Designing a minibinder against an anti-sigma factor antagonist

The surface this binder covers, on an anti-sigma factor antagonist from Pseudonocardiaceae, is built from helices and the loops beside them. It offers a largely nonpolar patch bordered by acidic side chains and arginines, and the 79-residue minibinder lays a beta sheet across it. The structures and effects on binding described here are computed, so they are plausible estimates and not measurements.

Target sequence: MTQSRTVGGGTPPVDVPARIPPSAVQDHPGVDGFRITVDHAPHRRCAMREETGVPEPSAALASVQVDRSDGVVVLRVSGELDASSADELARPLKSALVDGVRGVVVDLTQVRFLGSAGLESLVTGSKRADGLGVPLLVVAVGRAVLRPIEATGLTAVFTLAETLEEALGRI

Starting binder: PPNEPVRRIRLLSRDGDRAVFEINGRVLTDLHHFEVNGLDLWVYSSSERRYLIVIDIADPTRATVFTSDGHEYVLPLER

Computed backbone of the complex, before any changes:
Amino acid sequence: MTQSRTVGGGTPPVDVPARIPPSAVQDHPGVDGFRITVDHAPHRRCAMREETGVPEPSAALASVQVDRSDGVVVLRVSGELDASSADELARPLKSALVDGVRGVVVDLTQVRFLGSAGLESLVTGSKRADGLGVPLLVVAVGRAVLRPIEATGLTAVFTLAETLEEALGRI
Amino acid sequence: PPNEPVRRIRLLSRDGDRAVFEINGRVLTDLHHFEVNGLDLWVYSSSERRYLIVIDIADPTRATVFTSDGHEYVLPLER
């Protein structure tokens, strides 16, 4: 009757072998000058770990660092874009595409997997940018990103650049 | 093994935006679906593996499968 055991709260049906993240050592990604707090990035691990056999949710498959400078918004995407993570891109992309912005760059250089939900977010963003007259450039250079874009016939839909510097120079 | 080459893909069932696939004997459920440019895109994602499956709606006898290590496989789509 003492409630000393928290029922696992449920069973995460996903078969996720969560790797213990090394949260103690790598605390400074994205603290440099390119930081706009769109959402709370990964693991600030504040308080207490869930202690009872309740599994921690998997770390987010993707993260987006947002920087605004001189009317240009840069979204640097890392990781894997699938249905569970695509909102990490879609939300800040929608927020960036507004009247008065000089341009938006989505940098996919650190993306290892570009799935259908990520492609859909980029297509939606491209349509919004066109309607606003705001340039939207996509930095895409690795096979993990370029091949899905090519295979789906979207090469002509996106304005592609090979580096962030190139994309910025075209705004 | 997460980077196992894709040797075989089957479509076991489909009902609208829901489908069940089998890749290398492993049954895949709960895929995300997106249709664009006459293609069906299906994504399976778990902690260990991700697949993007691209199927031409007009010729659904083949599938292109992308894995998260950047490889691409073009295979017959079996039923």

At the start, the binder's His32, Phe34, Leu41 and Val43 gather around the target's Ser116, where a helix begins. Binder Leu52 and Phe66 rest against target Pro148, and binder Leu39 against Thr152. At the margins, binder Arg50 pairs with target Glu80, and binder Glu72 with Arg143 and Arg147. Each variant is made from the running best and compared with it.

What happens when the starting binder takes N37Q/T67W/G70Y? Predicted affinity is much lower. Binder Asn37 originally hydrogen-bonds to the backbone of target Thr152 and Gly153, while Thr67 and Gly70 only graze the target's Phe113 and Arg143. The variant cannot be placed reliably on the target. A longer amide might miss the backbone, or the new rings might crowd the interface, but their effects cannot be separated.

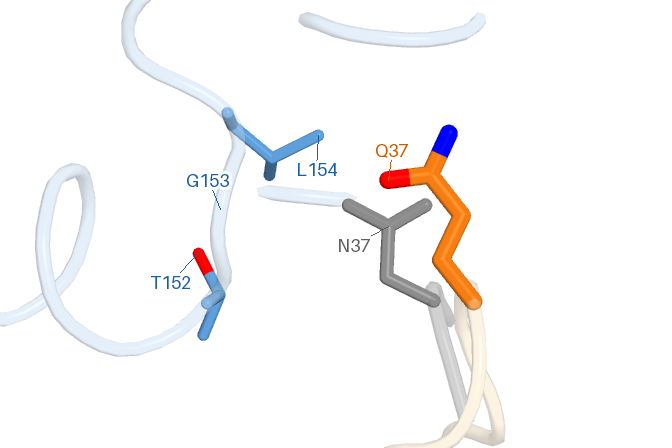
N37Q near target Thr152, Gly153 and Leu154, with the old side chain gray, the new one orange and target residues blue. Throughout, dashed lines are the polar contacts of just the one model drawn; a bond that most other predictions lack is treated as absent in the text.

What does a single added hydroxyl do in F34Y? It is expected to reduce affinity sharply. The binder's Phe34 lies against target Ser116 and Glu120, and with tyrosine no dependable binding arrangement emerges. Perhaps this site lacks the room, or a suitable partner, for a polar tip on the ring.

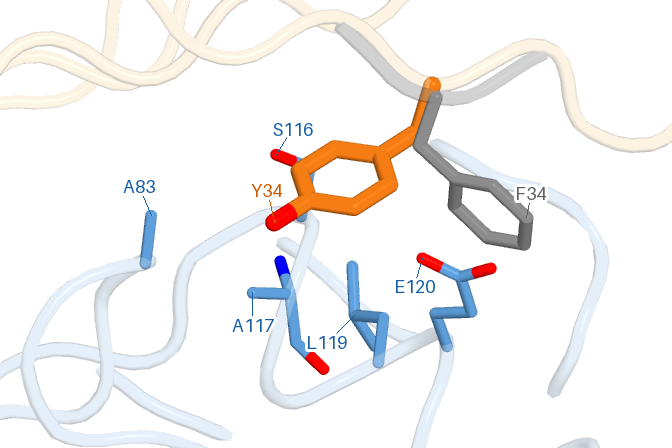
F34Y beside target Ser116, Ala117, Leu119 and Glu120.

And if a side chain is shortened, as in L52A? Predicted affinity is far lower. Binder Leu52 sits against the target's Phe113 and Pro148, and the alanine variant has no convincing placement. A methyl group probably cannot span these two nonpolar residues as leucine does.

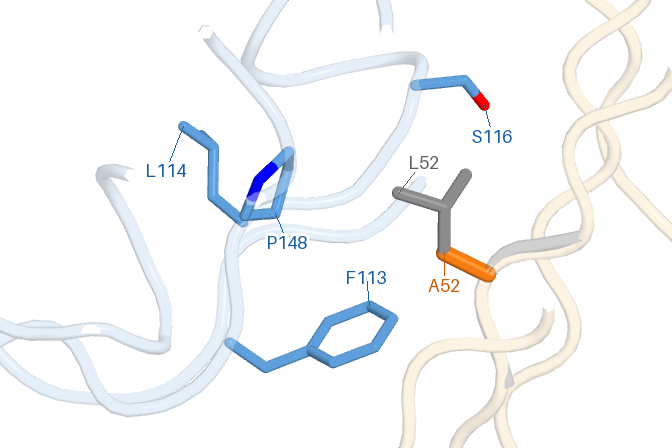
L52A with target Phe113, Leu114, Ser116 and Pro148.

How does H71D, on the binder's last strand, fare? It is expected to enhance affinity greatly. His71 has no lasting contact with the target, whereas Asp71 forms a salt bridge with target Arg143. The binder shifts and gains hydrogen bonds nearby: Ser68 to target Glu80, the Asp69 backbone to the backbone of target Arg112, and the Gly70 backbone to Arg143. The new charge pair plausibly draws this whole segment into place. H71D is carried forward in the new running best.

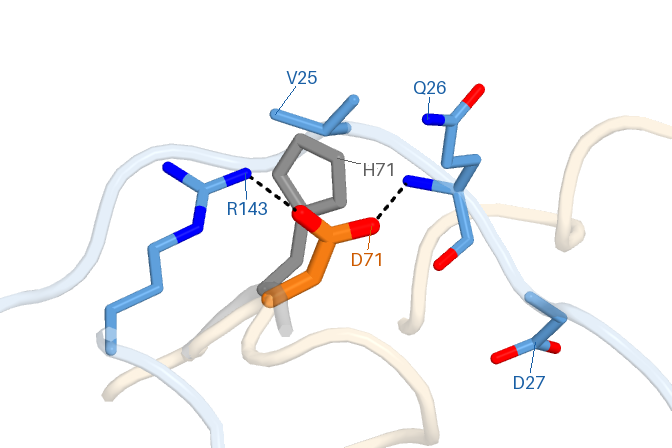
H71D with target Arg143, Val25, Gln26 and Asp27.

What should we expect from L39D/S68T/D71G? Predicted affinity is much lower. In the running best, binder Leu39 touches target Thr152, Ser68 bonds to target Glu80, and Asp71 pairs with target Arg143. The variant's own contacts are too uncertain to describe. Glycine cannot keep the salt bridge, and aspartate brings charge to a packing site, so both are suspects, although threonine may also contribute.

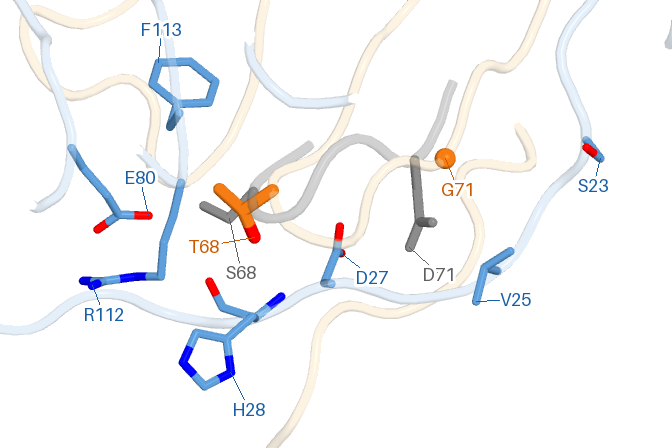
S68T and D71G near target Glu80, Arg112 and Phe113.

Does A58I, in a binder loop, make a difference? It is expected to reduce affinity greatly. Ala58 has no consistent partner on the target, and the variant yields no trustworthy complex, so the contacts do not explain this result.

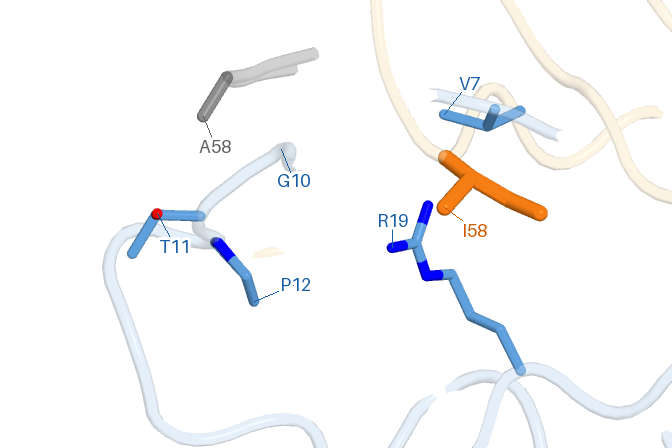
A58I with target Val7, Thr11, Pro12 and Arg19.

What comes of D15E/V43E/T64I? Predicted affinity is much higher. Binder Val43 rests on target Phe113, Gly115 and Ser116. With the binder now seated differently, Glu43 lies against target Asp82 and Gly115 and hydrogen-bonds to the backbone of Ala83, Ser116 and Ala117, as well as to the Ser116 side chain. The start of a helix exposes backbone NH groups that suit a carboxylate, which may outweigh repulsion from Asp82.

Binder Glu15 makes no regular contact, and Ile64 just brushes target Ala151. Glu43 has the most suggestive contacts, but this variant alone cannot assign the credit. All three substitutions join H71D in the running best.

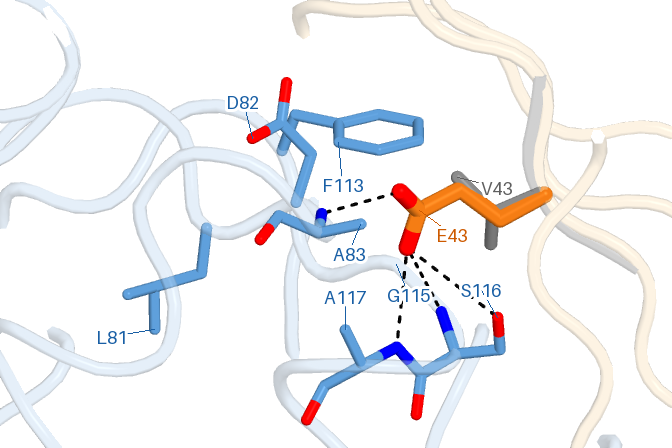
V43E among target Asp82, Ala83, Gly115, Ser116 and Ala117.

What if the new isoleucine is trimmed by I64A? Predicted affinity is about the same. The light touch on target Ala151 disappears, and a shift trades several contacts, with binder Arg50, for example, leaving target Leu61 and settling against Asp82. A large side chain at position 64 seems unnecessary, though the running best retains Ile64.

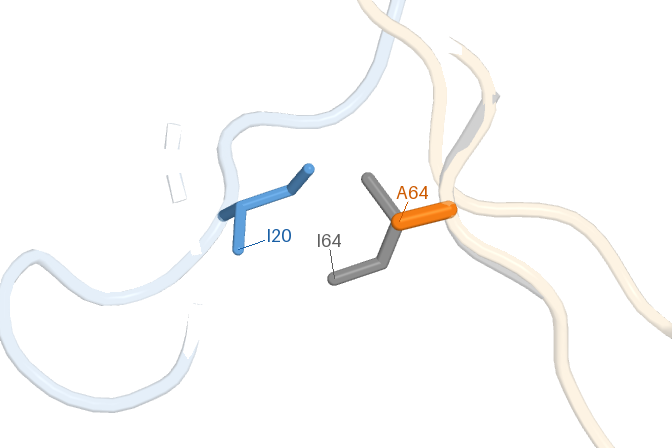
I64A with target Ile20.

And what does restoring valine with E43V do? It is expected to reduce affinity. The binder changes its seating, and Val43 again meets target Phe113, Gly115 and Ser116, without the glutamate's hydrogen bonds. This isolates position 43: glutamate is favored over valine, probably because it satisfies the exposed backbone, even with an acidic neighbor.

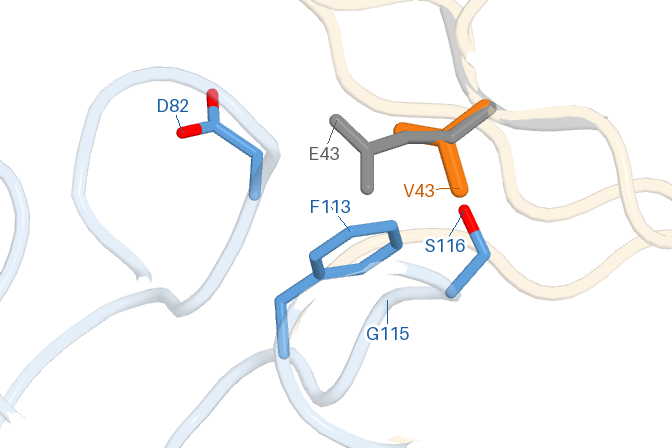
E43V beside target Asp82, Phe113, Gly115 and Ser116.

How does the binder respond to E22Q/L52Y/D56S? Its predicted affinity is far lower. Tyr52 keeps the leucine's contacts with target Phe113, Gly115, Ser116 and Pro148 and adds Leu119. However, the binder moves, so that Glu43 leaves target Gly115, and Ser68 and Asp69 lose their hydrogen bonds to target Glu80 and Arg112. The larger ring may push the sheet out of position. Binder positions 22 and 56 have no persistent target contact before or after, but could matter through the fold.

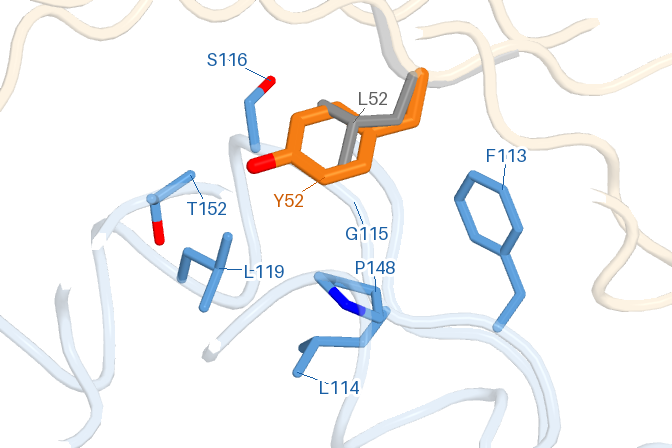
L52Y among target Phe113, Gly115, Ser116, Leu119 and Pro148.

What follows from removing a charge with E72A? Predicted affinity is essentially unchanged. Binder Glu72 forms a salt bridge with target Arg147, whereas alanine only skims Arg147 and Ala18. As the binder shifts, its Gly70 backbone picks up a hydrogen bond to Arg147, and Ser68 loses its bond to target Glu80. The salt bridge appears dispensable, perhaps because the arginine finds another partner. The running best stays as it is.

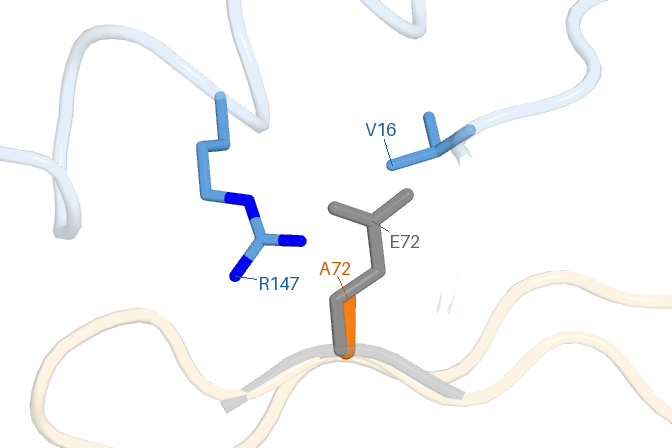
E72A with target Val16 and Arg147.

Does reversing a charge with R62E matter? It is expected to leave affinity much as it is. Although the binder moves, neither side chain engages the target steadily, which probably explains the tolerance. The substitution is not kept.

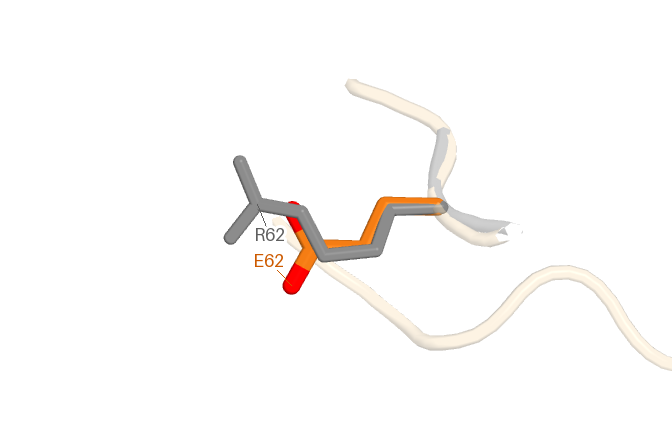
R62E on the binder, with no target residue near enough to show.

Back in the loop, what does A58L do? Predicted affinity holds about level, and Ala58 stays. Like alanine, leucine finds no regular partner on the target, and a shift separates binder Arg50 from target Leu61. Size alone therefore seems a poor explanation for A58I. Isoleucine's branching next to the backbone might strain the loop, but the two substitutions are made in different backgrounds.

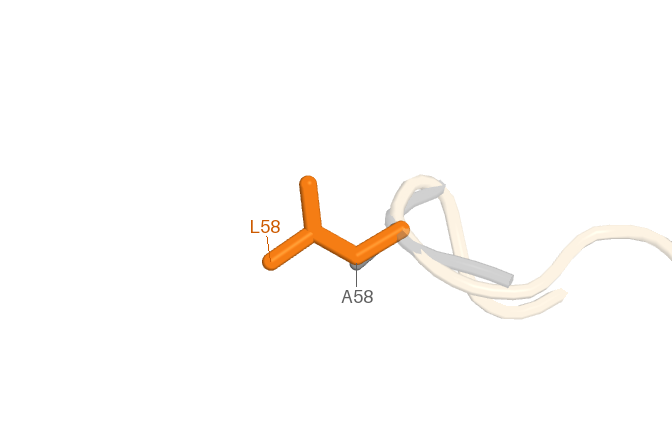
A58L on the binder, with no target residue within drawing range.

What about E22A by itself? Predicted affinity is about the same, so the running best is retained. The binder shifts, but neither Glu22 nor Ala22 holds on to the target. This tolerance suggests that the loss with E22Q/L52Y/D56S owes more to position 52 or 56.

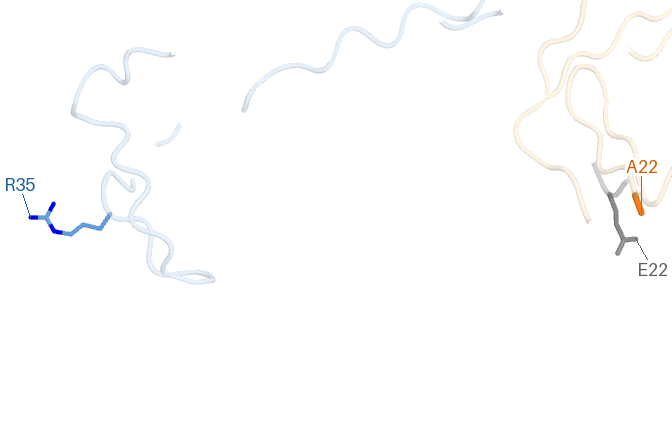
E22A with target Arg35.

Where does R14A/R26Q/E43H lead? The combination is expected to reduce affinity greatly. In an altered binding arrangement, His43 touches target Asp82, Phe113 and Gly115 and bonds to the Ser116 backbone, but lacks the glutamate's bonds to Ala83, Ala117 and the Ser116 side chain. Histidine probably cannot gather several donors as a carboxylate can. Neither replaced binder arginine has a stable target contact, though their removal could also play a part.

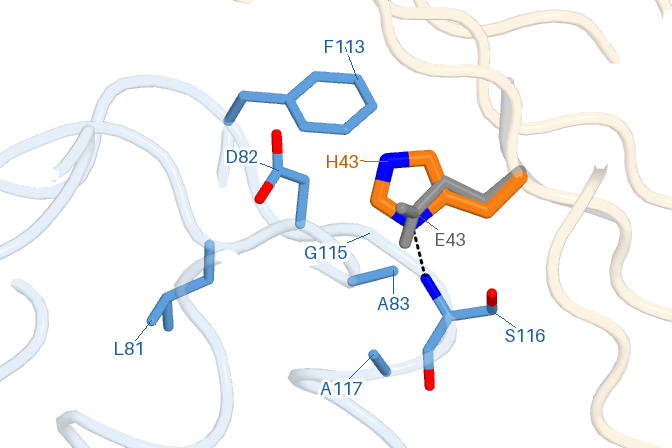
E43H among target Asp82, Ala83, Phe113, Gly115 and Ser116.

What happens when a loop glycine gains a side chain in G38K? Predicted affinity shows no clear change, and the substitution is not adopted. Neither residue at binder position 38 makes sustained contact, although a shift brings binder Glu43 against target Ala83. The lysine presumably faces solvent.

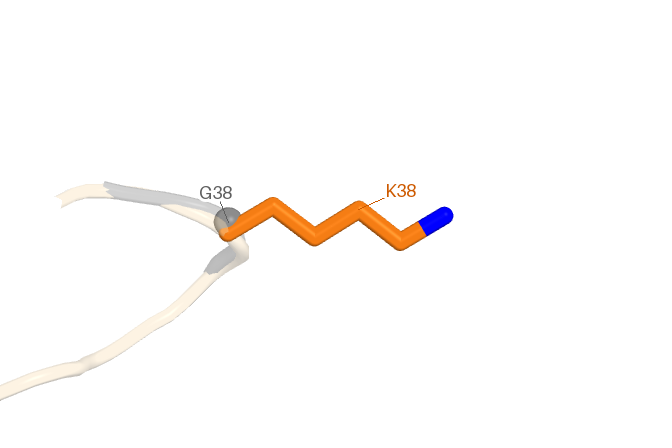
G38K on the binder, with no target residue close enough to appear.

The best design overall carries D15E/V43E/T64I/H71D. Its predicted affinity is much higher than that of the starting binder, and its interface is modelled with confidence.

Final binder: PPNEPVRRIRLLSREGDRAVFEINGRVLTDLHHFEVNGLDLWEYSSSERRYLIVIDIADPTRAIVFTSDGDEYVLPLER

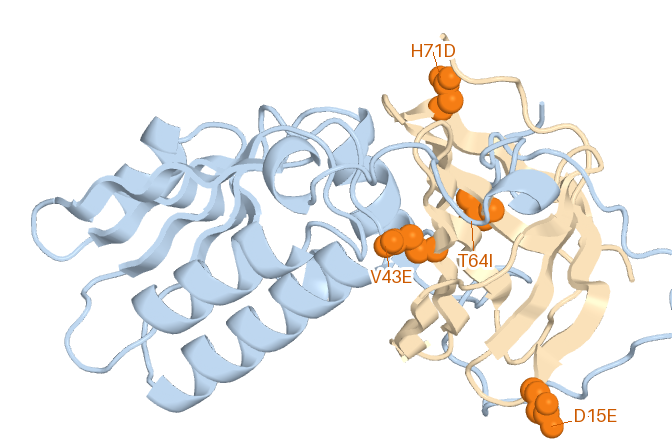
The whole final complex, with the target pale blue, the binder pale orange and the D15E/V43E/T64I/H71D side chains as orange spheres.

So what does this target want from a binder? The predictions favor two well-placed carboxylates: Glu43 at the exposed backbone of target Ala83, Ser116 and Ala117, and Asp71 beside target Arg143. They also favor fitted nonpolar side chains, with leucine at binder position 52 against target Phe113 and Pro148, and phenylalanine at 34 against target Glu120 and Val123. Supporting contacts, not tested individually, come from binder Leu39, Leu41 and Val54 around target Thr152, Phe66 on target Pro148, Asn37 at the target backbone, and Arg50 and Ser68 at target Glu80.

The predictions argue against adding a hydroxyl to the binder's Phe34, shrinking Leu52 to alanine, returning Glu43 to valine or placing isoleucine at 58. Tyrosine at 52, histidine at 43 and aspartate at 39 are also doubtful, though seen only in combinations. Binder positions 22, 38, 62, 64 and 72 tolerate the single substitutions tried, so the favored design can vary there while keeping its nonpolar center and the acids at 43 and 71.